Client: Which surface of the target does this minibinder cover?

Consultant: A mostly helical patch of Osmotically-inducible protein Y, where a tryptophan and a loop phenylalanine lie near several arginines.

Client: Here is the target: MATATITRNNQEIQSDVLDELTWEPRVRANEVGVTVTDGVVTLSGWVDSYAKKWAAERAAHRVSGVRAVANDLAVRIATAAERSDPEIATAASRALEWDAFVPIEALDVTVADGWVTLHGEVEWEYQRRAAERSVSRLTGVRGVTNGITVRPATRPDARELADRIVDALARNRATEIEGIRVLVRGDTIVLDGVVQSVPEREEVERVVWSAPGIREVQNHVTVAR

And the 63-residue starting binder: SEGRRALEAFKEKMRNLPSSLTPSEAYDLIENSAENLREFFEESGDYDLKYELDDAVDNQFSQ

Predicted complex (target, then binder):
């Protein structure tokens, strides 16, 4: 039995991850250690911002053959980039106010030791993500805890919601709808199936979140080896 | 449209930047805010709005 579809050479995956990191403008690939075992990539070393830590992880996920990423990158803020908690809080408030999608009035921001914590309720997942991304990019931020919850304004019945999700997936050319099963349990969506990459898995979830009335998505979609 | 309204609101904010911001702070605020809006236009397929956004940001820094 040939296993070539399961195992790309670990060195090939490692090389491709290093190449992908080189294309990431905020990451210096020669400062990031990459090891690969059975499709699991471990990132080690340090980056000088929180945003770079997650950019490196996402870059690794884009590589064919990667099943999971263990992100051991440390965030080490350079002295010139250090900011006090009040400075970070001021910048966070300003960034959230400027964001086109974030309902600033529904959110609370707390900053301690360079760690930003968000609280509140928003109607849509993309608002929750926009808030997190806005503060993640701020100078001096060491980490972000996103305690924002999604509280949809409407609650269509399960059949109507399922039909909307299936239609949305069918319209999206980046997804293979035949490989994705959608189960609606109230305002929770359960996804199952197989896609060809982590970015495809993420795109399926993004499309699902575009339907109104969703509070939670349980994404059990796996990546083909 | 929601994308058009978001873009025009963003342009208005660029015109009304607080004078207390350093050039670096203004750049970071504008780029941070533009990145979320750019992503929204990419996801919705509003590429005309995305190009208009990028042009507006470039003009803000051109002097």
């Amino acid at each position: 039995m040939a296993t070539a579809t399961i195992t790309r050479n670990n060195q090939e995956i490692q090389s491709d991850v290093l190449d992908e990191l080189t294309w990431e403008p905020r990451v210096r690939a020669n400062e990031v250690g990459v090891t690969v075992t059975d499709g699991v990539v471990t990132l080690s070393g340090w980056v000088d911002s929180y945003a770079k830590k997650w950019a490196a992880e996402r870059a690794a996920h884009r590589v064919s053959g990667v099943r999971a990423v263990a992100n051991d990158l440390a965030v080490r803020i350079a002295t010139a980039a250090e900011r006090s908690d009040p400075e970070i809080a001021t910048a966070a408030s300003r960034a959230l106010e400027w964001d086109a999608f974030v309902p600033i009035e529904a959110l609370d921001v707390t900053v301690a030791d360079g760690w930003v914590t968000l609280h509140g309720e928003v109607e849509w997942e993309y608002q929750r993500r926009a808030a997190e991304r806005s503060v993640s990019r701020l100078t001096g931020v060491r980490g972000v805890t996103n305690g924002i919850t999604v509280r949809p304004a409407t609650r269509p019945d399960a059949r109507e919601l399922a039909d909307r999700i299936v239609d949305a997936l069918a319209r999206n050319r980046a997804t293979e709808i035949e490989g994705i099963r959608v189960l609606v349990r109230g305002d929770t969506i359960v996804l199952d199936g197989v896609v060809q990459s982590v970015p495809e898995r993420e795109e399926v979830e993004r499309v699902v979140w575009s339907a109104p009335g969703i509070r939670e998505v349980q994404n059990h979609v796996t990546v083909a080896r | 449209s929601e994308g058009r309204r978001a873009l025009e609101a963003f342009k208005e904010k660029m015109r009304n930047l607080p004078s207390s911001l350093t050039p670096s702070e203004a750049y970071d605020l504008i780029e941070n805010s533009a990145e979320n809006l750019r992503e929204f236009f990419e996801e919705s397929g509003d590429y005309d709005l995305k190009y208009e956004l990028d042009d507006a940001v470039d003009n803000q820094f051109s002097q």

How do we judge mutations?

Consultant: Each design is compared with the baseline, the best binder so far. All structures and binding effects here are computed, not measured.

Client: Binder L29, in helix 2, rests against target R94 and W98. If we make L29R, do we lose affinity?

Consultant: Yes, predicted affinity falls sharply. No reliable bound arrangement emerges, so the new contacts are unknown. Arginine probably fits poorly because it replaces a hydrophobic contact with a positive charge beside target R94.

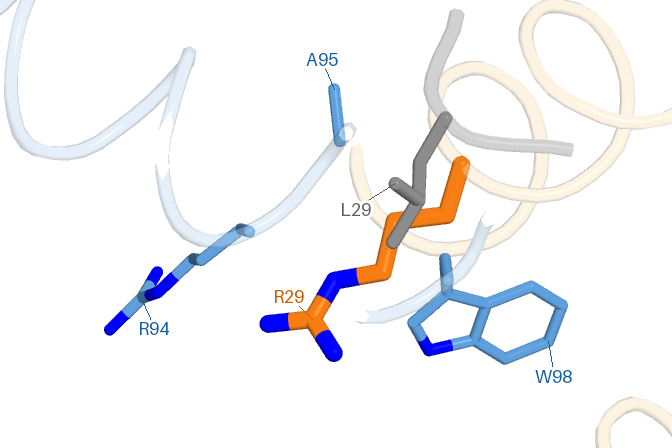
L29R near target R94, A95 and W98, with the old side chain gray, the new one orange and target residues blue. The close-ups each come from a single predicted structure, whose polar contacts are dashed; some don't hold up in repeat predictions, and the text doesn't count them.

Client: Binder Y51, in helix 3, has no stable target contact. Suppose Y51E were introduced. What would happen to binding?

Consultant: Probably little change at all. Glutamate doesn't engage the target either, and the starting binder remains the baseline.

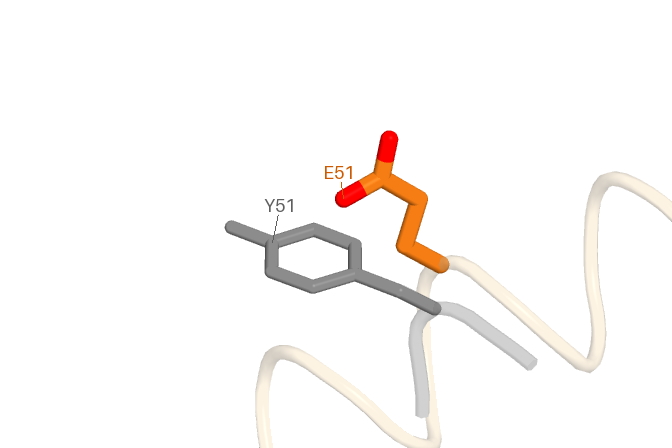
Y51E, with no target residue close enough to show.

Client: Binder F40, in helix 2, lies against target F101. Would F40Y outcompete the baseline?

Consultant: No, it is predicted to lose. Tyrosine still meets target F101 and also touches Y126, but its hydroxyl may be costly to bury among those rings.

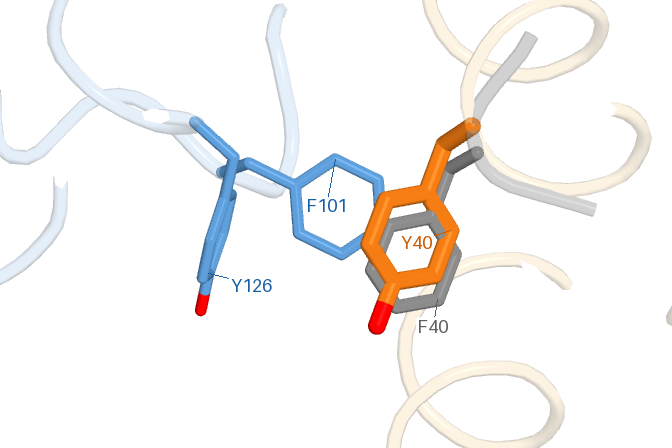
F40Y beside target F101 and Y126.

Client: Binder F10, in helix 1, packs against target W98. If we make F10Y, do we lose affinity?

Consultant: Yes, modelled affinity falls. The ring still meets target W98, and binder K13 gains a hydrogen bond to the backbone of target E97. Those contacts don't explain the loss; perhaps the hydroxyl gives up water without finding a partner.

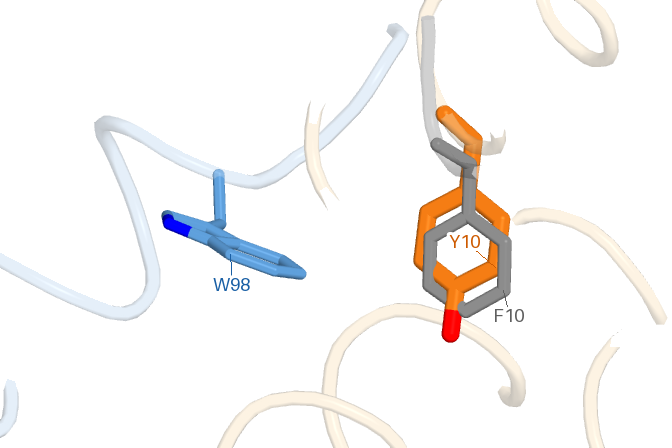
F10Y beside target W98.

Client: Binder N36, in helix 2, hydrogen-bonds to target D99, S134, R137 and the A130 backbone, and nestles against D99 and A130. Suppose we introduce N36R. What happens to binding?

Consultant: It is expected to weaken. Arginine forms a salt bridge with target D99, but gives up the hydrogen-bond network and sits near the like charge of target R133. The ion pair apparently cannot replace a compact amide that both donates and accepts hydrogen bonds.

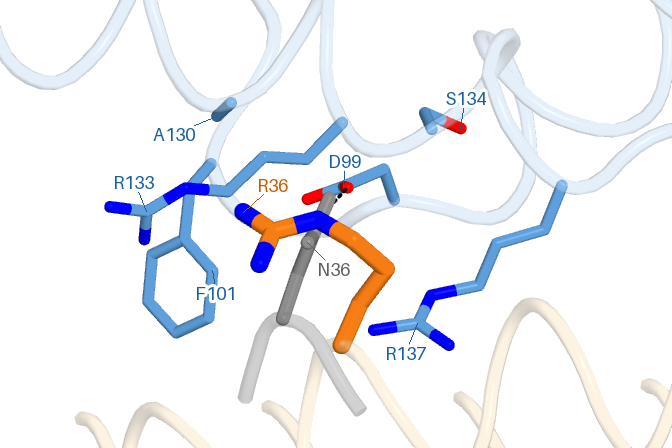
N36R among target D99, A130, R133, S134 and R137.

Client: Binder R38, in helix 2, makes no lasting target contact. Would R38Y outcompete the baseline?

Consultant: Yes, the prediction is that it would, so R38Y is carried forward. Tyrosine also stays off the target, but binder R5 gains a hydrogen bond to the backbone of target A100, and binder N36 now touches target F101. The benefit may be indirect, through how the helices settle.

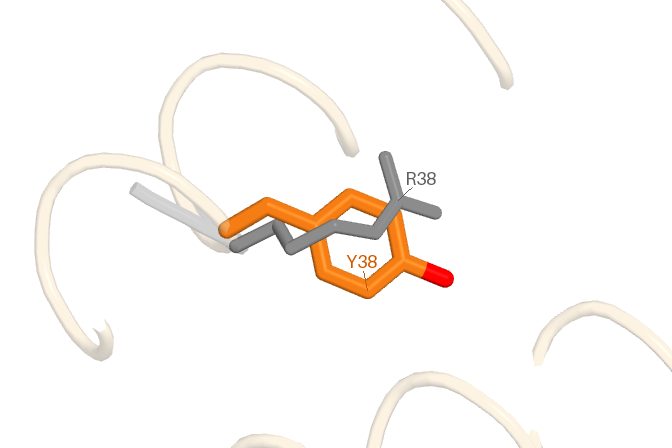
R38Y, with no target residue near enough to draw.

Client: Binder Y51 still has no stable target contact. If we make Y51E on this baseline, do we lose affinity?

Consultant: No, we gain predicted affinity, and R38Y/Y51E becomes the baseline. Glutamate doesn't engage the target, so contacts offer no explanation. Extra negative charge might suit this arginine-rich site, but the same mutation is neutral in the starting binder, so its value seems to depend on the background.

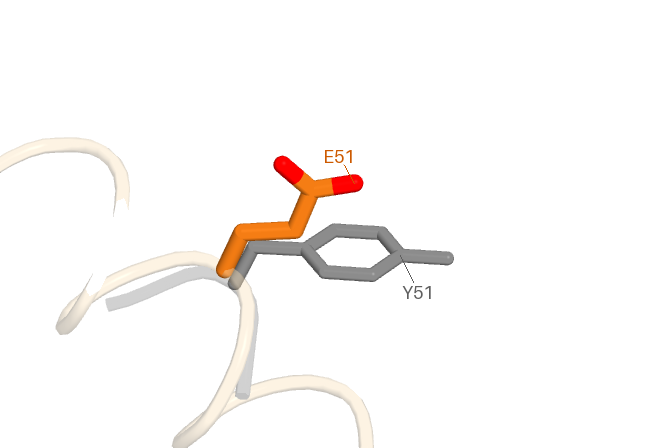
Y51E in the R38Y binder, with no target residue close enough to show.

Client: Binder D54, in helix 3, also lacks a consistent target partner. Suppose D54I were introduced. How would binding respond?

Consultant: It is predicted to weaken greatly. Isoleucine finds no partner either. Binder E2 stops packing against target Y126, as it does in the baseline, and binder R5 and N36 lose target A100 and F101, respectively. A hydrophobic, beta-branched residue may unsettle this helix and shift the interface.

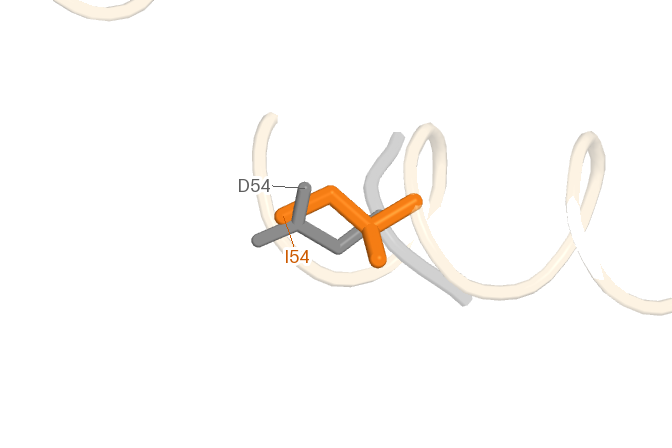
D54I, with no target residue within drawing range.

Client: Binder E35, in helix 2, leans on target R137. Would E35Y outcompete the baseline?

Consultant: No, it is expected to lose by a wide margin. Its placement on the target is too uncertain to read contacts from. An acidic side chain may suit target R137 better than a bulky, neutral ring does.

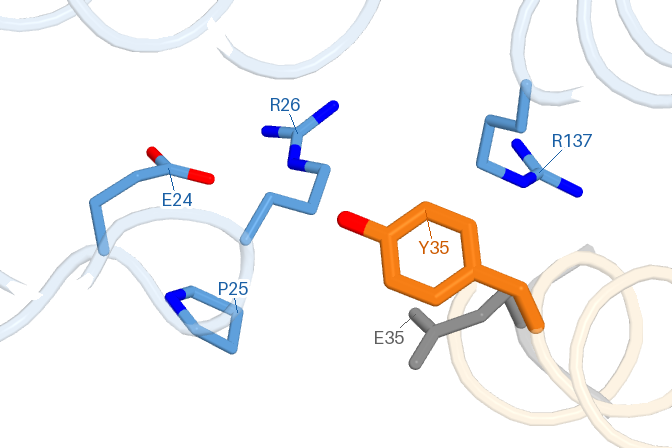
E35Y with target E24, P25, R26 and R137.

Client: Binder E43, in helix 2, now forms a salt bridge with target R129, and meets R206 through packing and a backbone hydrogen bond. If we make E43A, do we lose affinity?

Consultant: Yes, computed affinity drops steeply. Alanine touches target R206 and V207, the backbones of binder A43 and E42 hydrogen-bond to target N172, and binder Y47 bonds to the backbone of target R173. Losing the salt bridge may let the binder slip into a less favorable position.

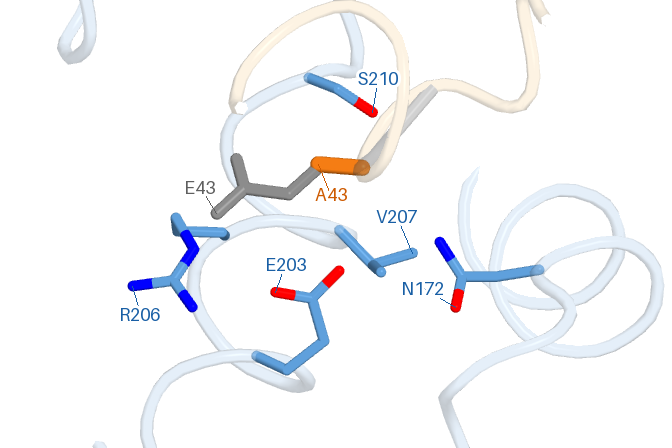
E43A, with the old binder overlaid on the new pose, near target N172, R206 and V207.

Client: In this baseline, binder F40 touches both F101 and Y126 of the target. Suppose we introduce F40H. What happens to binding?

Consultant: The prediction is much weaker binding. Histidine keeps target F101 but loses Y126. Binder E2 moves its packing from target Y126 to F101, and binder R5 and N32 lose hydrogen bonds. Together with F40Y, this suggests that the spot prefers a nonpolar ring.

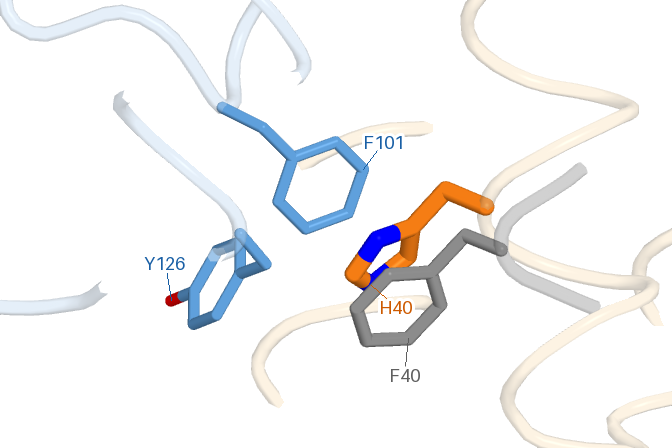
F40H beside target F101 and Y126.

Client: Binder I30, in helix 2, touches target W98. Would I30L outcompete the baseline?

Consultant: Plausibly not; they are predicted to be evenly matched, so the baseline stands. Leucine has no persistent target contact, and the salt bridge from binder E39 to target R133 disappears. Neither interaction seems decisive here.

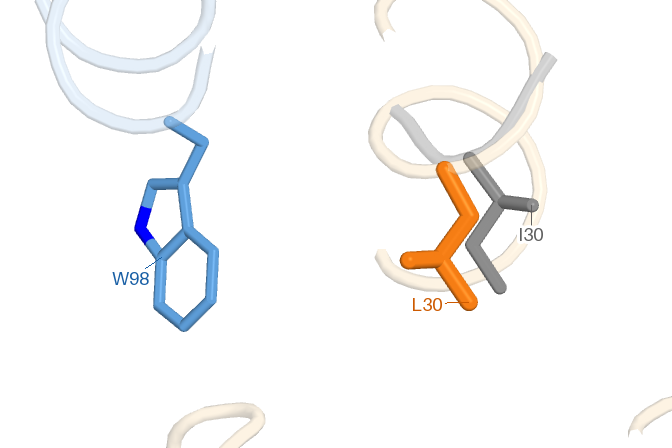
I30L near target W98.

Client: Binder N36 has its hydrogen-bond network and now touches target F101 too. If we make N36S, do we lose affinity?

Consultant: Yes, predicted affinity falls. Serine keeps only the bond to target D99, and binder E2, R5 and E39 lose contacts as well. Serine is probably too short to span the site, whereas arginine brings too much length and charge.

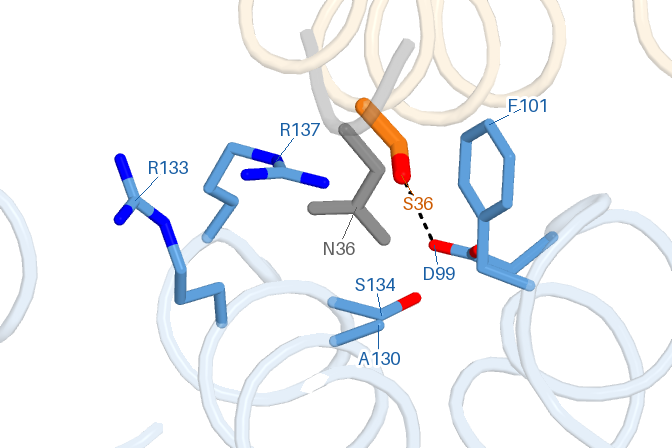
N36S among target D99, F101, A130, S134 and R137.

Client: Binder D28, in helix 2, has no regular contact with the target. Suppose D28E were introduced. What would binding do?

Consultant: It is expected to weaken severely. Glutamate does form a salt bridge with target R83, touch L138 and hydrogen-bond to T139. However, binder E2, R5 and N36 lose contacts with target Y126, A100 and F101, respectively. Reaching new partners may tilt the binder away from existing ones.

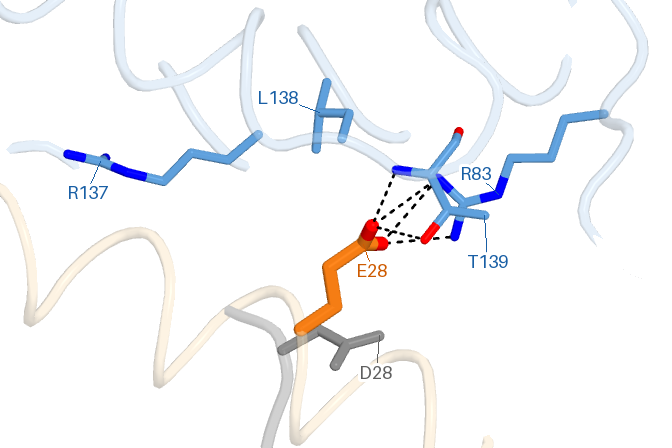
D28E near target R83, R137, L138 and T139.

Client: Binder E2, in helix 1, hydrogen-bonds to target Y126 and rests against it. Would E2R outcompete the baseline?

Consultant: No, as modelled it would lose. Arginine keeps those interactions and binder L37 gains target A100, but binder R5, S33 and N36 lose target A100, W98 and F101, respectively. Reversing the charge near a positive surface may disturb the fit.

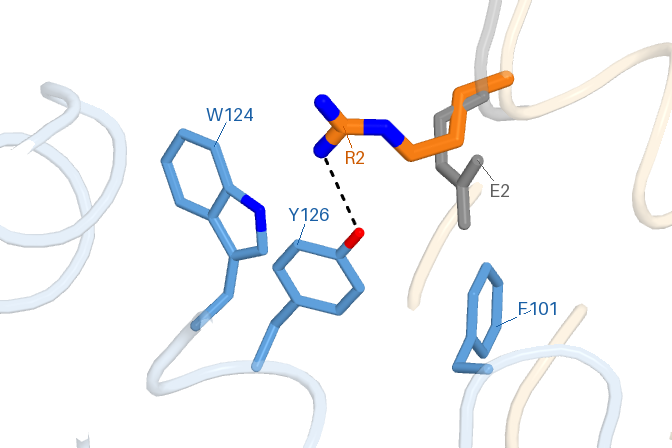
E2R near target F101, W124 and Y126.

Client: Binder I30 still sits against target W98. If we make I30V, do we lose affinity?

Consultant: No, predicted affinity is about the same, and the baseline is unchanged. Valine still reaches target W98. With I30L, that suggests some tolerance for different aliphatic shapes here.

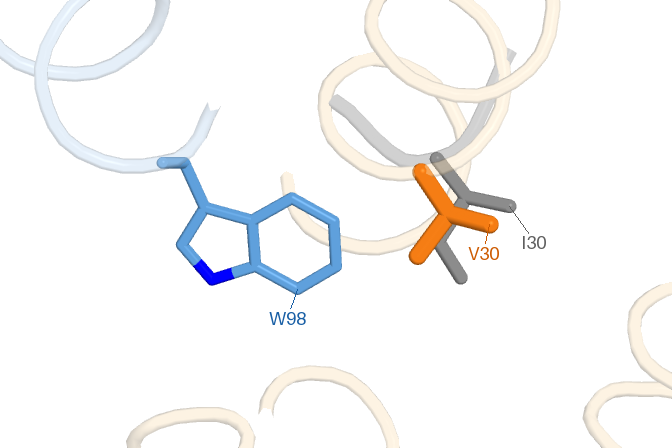
I30V beside target W98.

Client: Which design comes out best overall?

Consultant: R38Y/Y51E, which has a confidently modelled interface and is predicted to bind far better than the start. Its sequence is: SEGRRALEAFKEKMRNLPSSLTPSEAYDLIENSAENLYEFFEESGDYDLKEELDDAVDNQFSQ

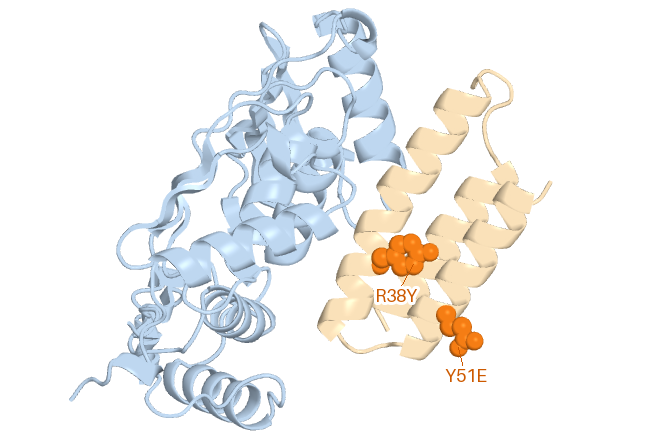
The whole final complex, with the target pale blue, the binder pale orange and the R38Y/Y51E side chains as orange spheres.

Client: So what does this target want from a binder?

Consultant: The predictions favor nonpolar cover for its aromatic residues: binder F10 and L29 against target W98, and binder F40 against target F101 and Y126. Binder position 30 accepts isoleucine, leucine or valine. On the polar side, they favor binder N36, whose amide links target D99, A130, S134 and R137, and the acidic binder residues E35 and E43 beside target R137, R129 and R206.

Away from the interface, they favor Y38 together with E51 in the binder, while keeping D28 and D54. They argue against more polar rings at binder positions 10 and 40, arginine at 2, 29 or 36, shortening N36 or E43, and gaining contacts at the edge at the expense of established ones.